Designing a minibinder against Halorussus CheW

The target is the purine-binding chemotaxis protein CheW from Halorussus.

Target sequence: MSAAESDAGADGESLTVLEFAFGSQRYCMRIERVVEIVRKGSVTPLPNTPPHVEGVMDLRGETTRLVDPTRLLDVDEDGAKEMVLVLESGDEGPVGWLVGDVHRVRRVTTDDLDETVGSGQIKGVFTDGDHVVWIDPDDALSSR

Starting binder sequence: SRLRYMGLYDEENPEAYEEASEYARRFQDGEITAEEFKEAAKEVYKKHGFEYNEQFIDIYITRVEEMREKAR

Folding the sequences together gives this model.
Amino acid sequence: MSAAESDAGADGESLTVLEFAFGSQRYCMRIERVVEIVRKGSVTPLPNTPPHVEGVMDLRGETTRLVDPTRLLDVDEDGAKEMVLVLESGDEGPVGWLVGDVHRVRRVTTDDLDETVGSGQIKGVFTDGDHVVWIDPDDALSSR
Amino acid sequence: SRLRYMGLYDEENPEAYEEASEYARRFQDGEITAEEFKEAAKEVYKKHGFEYNEQFIDIYITRVEEMREKAR
Repeated sequence: MSAAESDAGADGESLTVLEFAFGSQRYCMRIERVVEIVRKGSVTPLPNTPPHVEGVMDLRGETTRLVDPTRLLDVDEDGAKEMVLVLESGDEGPVGWLVGDVHRVRRVTTDDLDETVGSGQIKGVFTDGDHVVWIDPDDALSSR
Repeated sequence: SRLRYMGLYDEENPEAYEEASEYARRFQDGEITAEEFKEAAKEVYKKHGFEYNEQFIDIYITRVEEMREKAR
């Protein structure tokens, strides 16, 4: 269960992650955090919200709050964000992460995780093949 | 279950999404296999004149299989 004191997986456990992009850099999160993947629709901006909140989007009659995670992660990527990862709802309704391309689901192991580069919301980098930055959306969403 | 179909929703093709979602429900409930679902979804998008997105279909299948494995 727990091991290495990481939120992600136990000692040497495998995880299933969804890979996605901001610009040319690859990221991932645990697949169980993703409820739905949709294209970005029309966005209604909201006043008096944190900078990372882009506004809301209607998704089949439900209002989904859209977050630009590059502002949460202080990532300098300007690429188009045409996809939305709808995340598991909390008490305040659905939240969607605006992302670039959605690539694939794959299994990774924490044995390939380099935690020395992690910081806050970034849990580390998987180094098996291309470098993929692992993000925990709970940590990123804790600031609203 | 809470798991929605992870296919591509587009305001211009809501009917295709809804129809594929019904097959996704059947797959999630064990009424059809993963292979049967993939073929049904492919035909739904073709029928509506939209591109079949195998990547998102595979993502959904993997998520359902993970959910089933954890439920054992």

All structures and binding outcomes here are computed predictions, and none has been measured.

Trial 1 changes binder Asn53 to Glu, Phe56 to Tyr and Tyr60 to Met, and scores above the starting design, becoming the incumbent. Loop residue Asn53 has no lasting contact, whereas Glu forms a salt bridge with target Arg39. In helix 3, Tyr56 keeps the ring against target Ile37, Met83 and Val102, and neither residue at 60 engages steadily. The new charge pair plausibly helps, though these replacements cannot be judged separately.

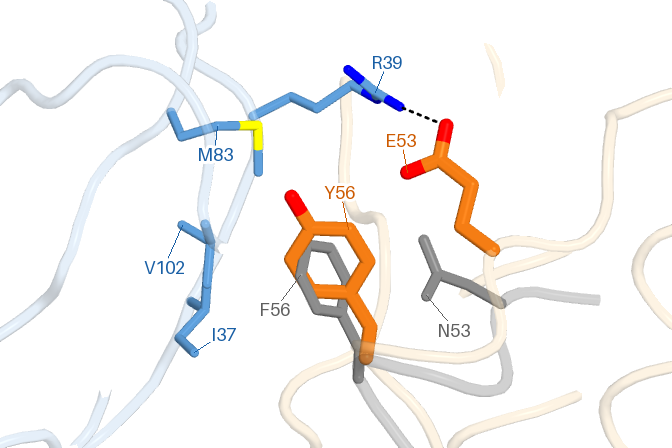
Phe56 to Tyr and Asn53 to Glu, with old side chains gray, new ones orange, and target Ile37, Arg39, Met83 and Val102 blue. In every panel, a dashed line is a polar contact in that particular model; only those that persist from model to model count as bonds in the text.

Trial 2 changes Gln55 to Glu, Glu66 to Ala and Lys70 to Ala in binder helix 3, and scores below the incumbent. Beforehand, Gln55 grazes target Val102 and His103, Glu66 hydrogen-bonds to target Thr16, and Lys70 has no steady partner. The variant cannot be placed reliably on CheW, so its contacts offer no explanation. It is dropped.

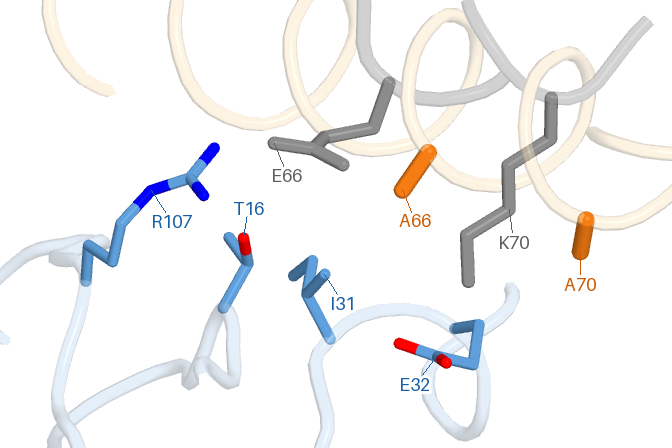
Glu66 to Ala and Lys70 to Ala, with target Thr16, Ile31, Glu32 and Arg107.

Trial 3, binder Arg4 to Val, scores about level with the incumbent and is not kept. This loop arginine pairs with target Glu36 but also sits near the positive target Arg60. Valine only brushes target Val35 and Glu36, so losing an attraction and a repulsion together may roughly cancel.

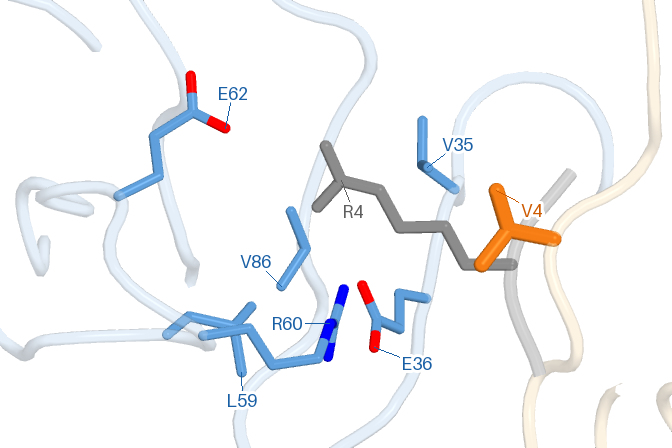
Arg4 to Val, with target residues including Val35, Glu36 and Arg60.

Trial 4 changes binder Arg63 to Lys and Glu66 to Leu, and scores above the incumbent, replacing it. Where Arg63 lies against target Ile31 and Glu32, Lys keeps the Ile31 contact and hydrogen-bonds to the backbone of target Ile31 and Val34. One turn along helix 3, Leu66 still touches target Thr16 but gives up the hydrogen bond. Either the backbone bonds or a nonpolar neighbor for the threonine's methyl group could account for the gain.

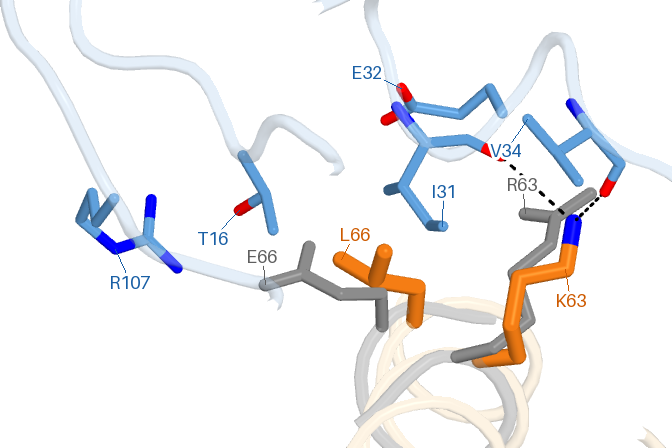
Arg63 to Lys and Glu66 to Leu, with target Thr16, Ile31, Glu32, Val34 and Arg107.

Trial 5 combines binder Gln55 to Arg, Lys63 to Arg and Leu66 to Val. It scores above the incumbent, and all three carry forward. Arg55 retains glutamine's hydrogen bond to the backbone of target Val102. Arg63 keeps lysine's backbone bonds and adds target Glu32, which binder Met67 now touches too. Val66 meets target Ile31 as well as Thr16. Helix 3 appears to fit more closely, with no single replacement clearly responsible.

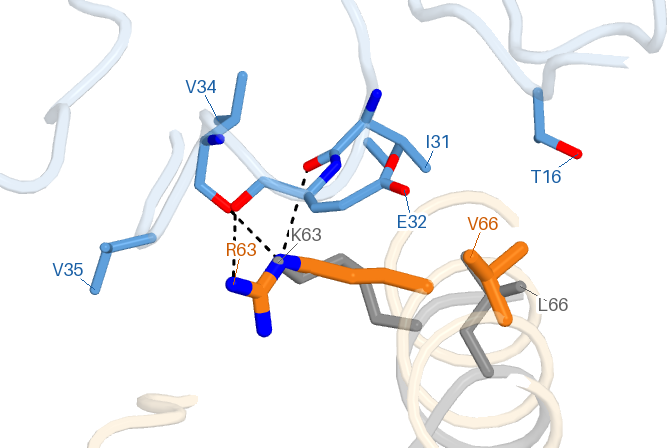
Lys63 to Arg and Leu66 to Val, with target Thr16, Ile31, Glu32, Val34 and Val35.

Trial 6, binder Tyr17 to Ala with Thr62 to Tyr, scores far below the incumbent and is discarded. In helix 1, Tyr17 leans on target Arg60, a contact alanine loses. In helix 3, Tyr62 meets target Val105 just as threonine does, gaining no partner for its bulk. The cost could come from the missing ring, the added one, or both.

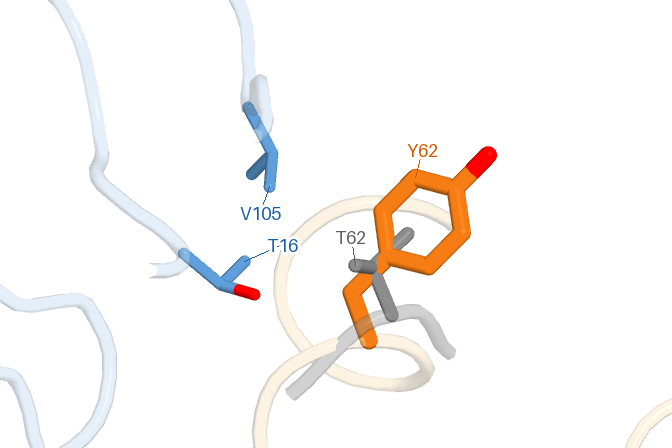
Thr62 to Tyr, with target Thr16 and Val105.

Trial 7 changes Met6 to Glu, Leu8 to Pro and Glu11 to Asn in the binder's N-terminal loop, and scores below the incumbent, which stays. Met6 rests against target Val34 and Glu36, while Glu finds no stable partner. Pro8 skims target Ile37 where leucine has no steady contact. Asn11 trades glancing contact with target Gly41 and Ser42 for target Leu59 and a hydrogen bond to the target's Asp58 backbone. Losing methionine's packing or restricting the loop with proline may outweigh that gain.

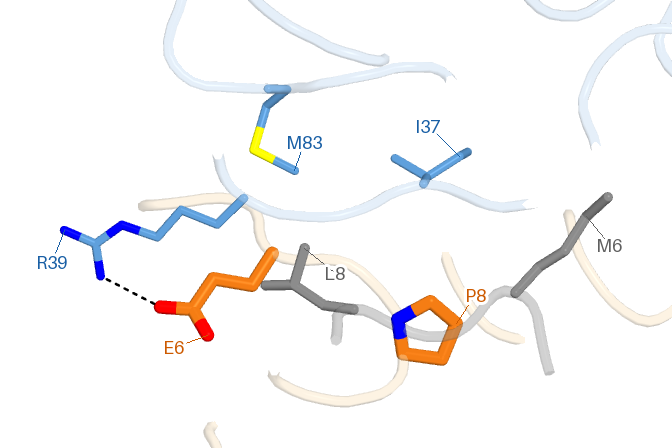
Met6 to Glu and Leu8 to Pro, with the old binder laid onto the new pose beside target Ile37, Arg39 and Met83.

Trial 8, binder Ile57 to Tyr, scores above the incumbent and is kept. Neither side chain at this helix 3 position touches CheW consistently, so the effect is presumably indirect. The N-terminal loop does shift its contacts: binder Tyr5 reaches target Arg60, binder Leu8 settles against target Ile37 and Val38, and binder Arg4 no longer sits near the like charge of target Arg60.

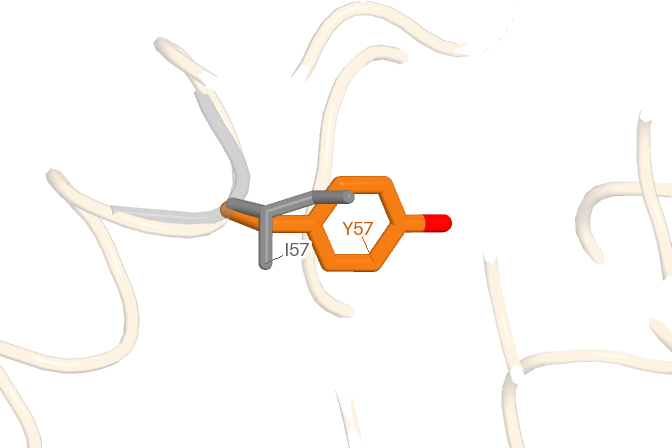
Ile57 to Tyr, with no target residue close enough to draw.

Trial 9 shortens binder Glu11 to Asp and scores below the incumbent, so Glu stays. The residue's faint contacts move from target Gly41 and Ser42 to target Leu59 and Arg60. Binder Leu3, Tyr5 and Leu8 lose their hold on target Val35, Arg60 and Ile37 respectively, although binder Arg4 and Met6 gain contacts. Even a replacement that preserves charge seems able to rearrange this loop.

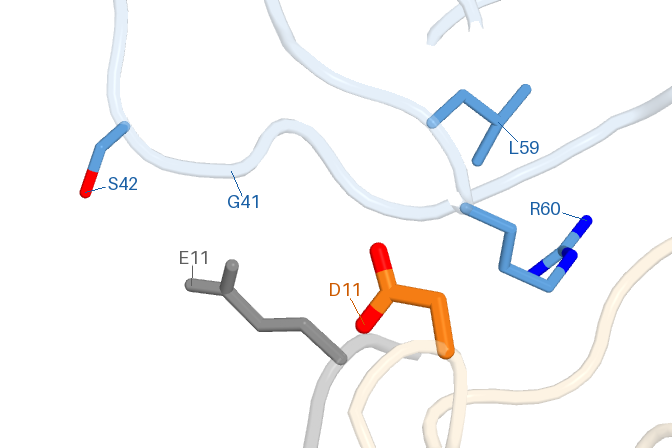
Glu11 to Asp, with target Gly41, Ser42, Leu59 and Arg60.

Trial 10 changes binder Asp10 to Glu, Glu11 to Gln and Tyr56 to Arg, and scores far below the incumbent. None is retained. The salt bridge from position 10 switches from target Arg39 to Arg60, and Gln11 bonds to the backbone of target Arg39. Arg56 only grazes target Ile37 and Met83, where tyrosine covers both along with target Val102. Putting a charge on that hydrophobic patch is a likely cost, though it is not isolated.

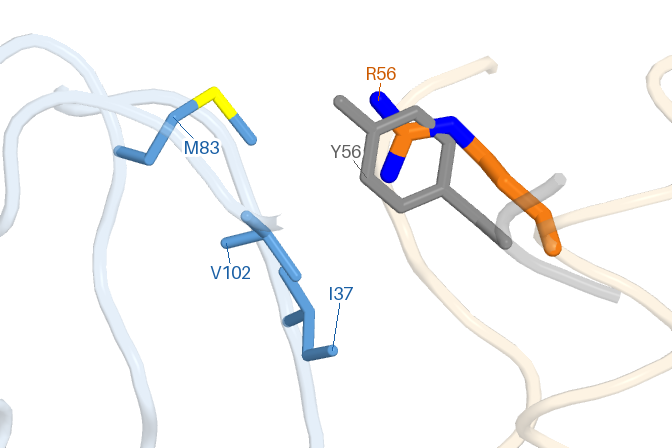
Tyr56 to Arg, with target Ile37, Met83 and Val102.

Trial 11, binder Pro14 to Ala, scores above the incumbent and takes its place. Neither residue has a steady target partner, and the only contact change is that binder Arg63 stops packing against target Val34. Alanine may let helix 1 or the preceding loop settle differently, but the contacts do not explain the gain.

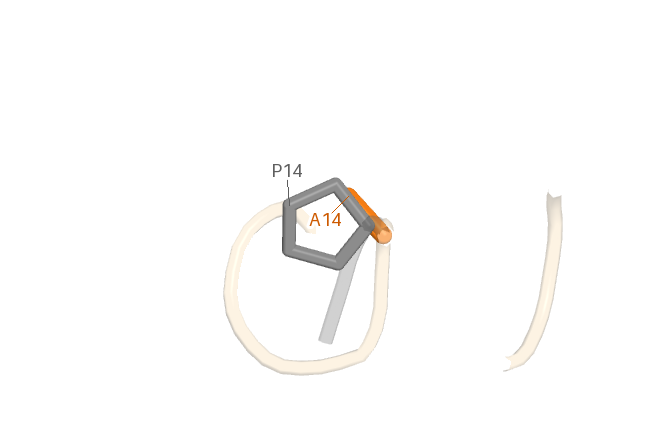
Pro14 to Ala, with no target residue near enough to show.

Trial 12 makes binder Asp10 to Glu alone and scores about even with the incumbent, so Asp remains. Both acids pair with target Arg39, although the variant loses the bridge from binder Glu53 to that arginine. This tolerance suggests that the other replacements caused the drop in trial 10.

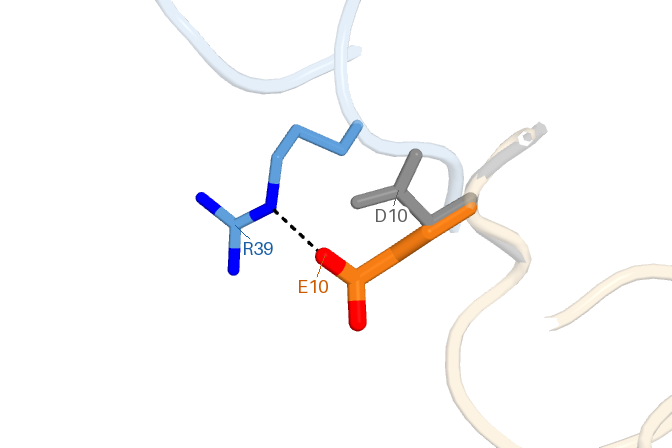
Asp10 to Glu, with target Arg39.

Trial 13, binder Tyr5 to Gly, scores much the same as the incumbent and is not adopted. The ring's contact with target Arg60 disappears, and glycine merely skims target Val35. Binder Arg4 moves against target Arg60 despite their like charges, and binder Met60 reaches target Val34, which may compensate.

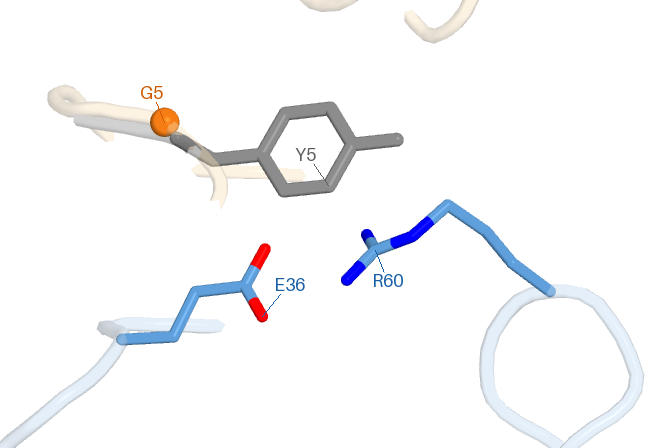
Tyr5 to Gly, with target Glu36 and Arg60.

Trial 14 changes binder Tyr5 to Lys, Glu53 to Gln and Lys70 to Asn, and scores far below the incumbent, which stands. Lys5 pairs with target Glu36 but puts a positive charge by target Arg60. Gln53 loses the bridge to target Arg39, and Asn70 reduces the bridge with target Glu32 to a hydrogen bond. Binder Ile59 also comes off target Ile37. Since the Glu53 bridge vanishes without evident cost in trials 12 and 13, its loss alone is an unlikely explanation.

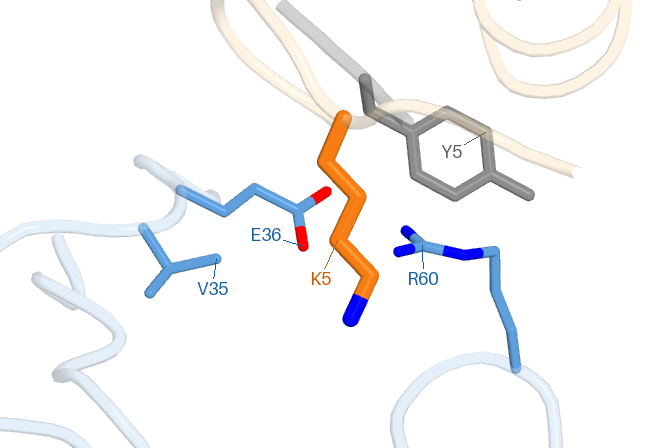
Tyr5 to Lys, with target Val35, Glu36 and Arg60.

Trial 15, binder Ser1 to Lys, scores roughly level with the incumbent, and Ser stays. Neither residue engages the target steadily, so the extra charge at the chain's tip appears to matter little.

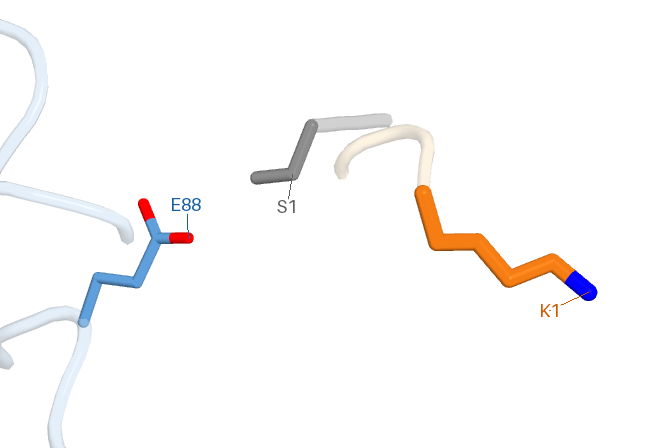
Ser1 to Lys, with target Glu88.

Trial 16 changes binder Tyr9 to Arg. It scores far below the incumbent and is rejected. Both residues form main-chain hydrogen bonds with the backbone of target Ile37 and Arg39, and both touch target Val38 and Leu59. Tyrosine also lies against target Arg60, whereas arginine loses that packing and brings a like charge close. Binder Glu53 loses its salt bridge too. With the backbone pairing intact, the penalty probably comes from exchanging a ring contact for repulsion.

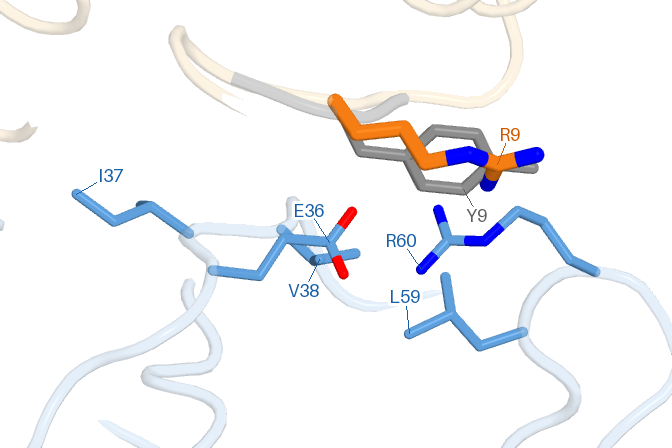
Tyr9 to Arg, with target Glu36, Ile37, Val38, Leu59 and Arg60.

Trial 17, binder Arg63 to Asp, scores far below the incumbent, so Arg is retained. Arginine lies along target Ile31 and Glu32, hydrogen-bonds to the backbone of target Glu32 and Val34, and bridges to target Glu88. Aspartate keeps only the Ile31 contact. It is short, cannot donate hydrogen bonds to backbone carbonyls and shares the charge of the nearby glutamates, which plausibly explains why it fares so differently from arginine or lysine.

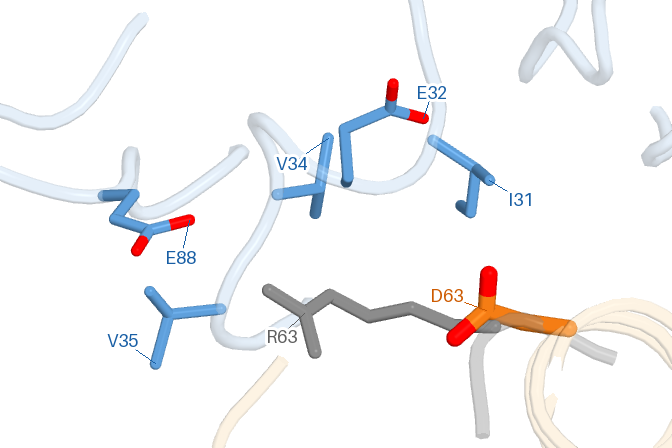
Arg63 to Asp, with target Ile31, Glu32, Val34, Val35 and Glu88.

Trial 18 pairs binder Tyr56 to Arg with Glu69 to Leu, and scores far below the incumbent. Neither carries forward. In the incumbent, Tyr56 covers target Ile37, Met83 and Val102, and Glu69 in the same helix pairs with target Arg107. No dependable bound arrangement emerges for the variant, so blaming the loss of those interactions is an inference.

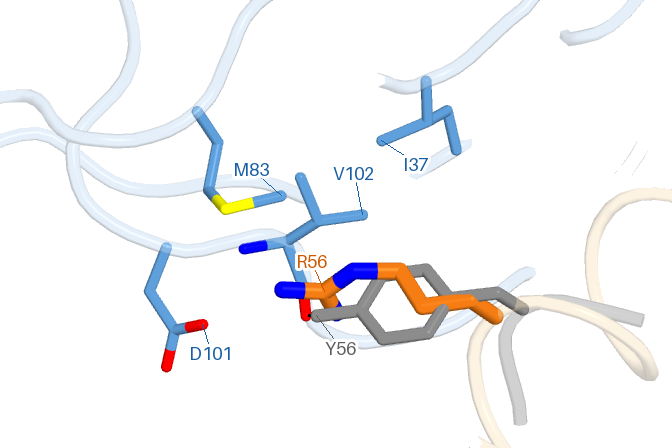
Tyr56 to Arg, with target Ile37, Met83, Asp101 and Val102.

The best design is the incumbent from trial 11, which scores far above the start and has a confidently predicted interface. It carries Pro14 to Ala, Asn53 to Glu, Gln55 to Arg, Phe56 to Tyr, Ile57 to Tyr, Tyr60 to Met and Glu66 to Val.

Final binder sequence: SRLRYMGLYDEENAEAYEEASEYARRFQDGEITAEEFKEAAKEVYKKHGFEYEERYYDIMITRVEVMREKAR

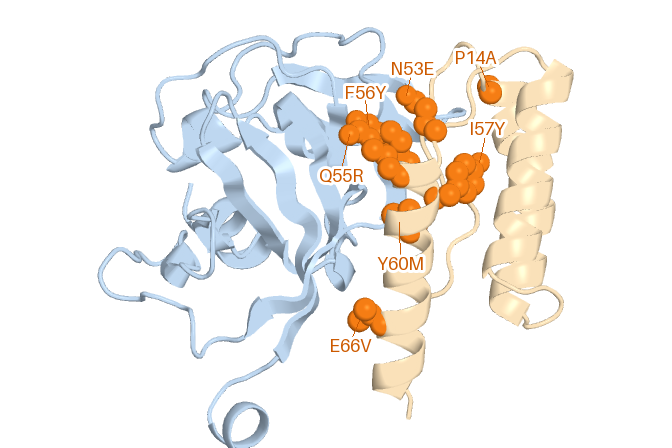
The final complex, with the target pale blue, the binder pale orange and side chains that differ from the start as orange spheres.

The predictions favor a binder whose helix 3 presents a largely nonpolar face to CheW's strands. That means an aromatic ring at 56 over target Ile37, Met83 and Val102, Ile59 against target Leu18, Ile37 and Val105, Met60 on target Val35 and Ile37, and an aliphatic residue at 66 beside target Thr16. Binder position 63 needs a long, positive hydrogen-bond donor for the target backbone around Glu32 and Val34. In the loop, binder Tyr9 pairs its backbone with the target's strand and sets an uncharged ring against target Val38, Leu59 and Arg60.

Around that core, the favored design matches charges: binder Asp10 and Glu53 with target Arg39, binder Glu69 with target Arg107, and binder Lys70 with target Glu32. Binder Ala14 and Tyr57 improve predicted binding without steady target contact. The clearest things to avoid in the binder are arginine at 9 and aspartate at 63, followed by aspartate at 11. Arginine at 56 and the pairing of Ala17 with Tyr62 also look unfavorable, though that evidence comes only from combined replacements.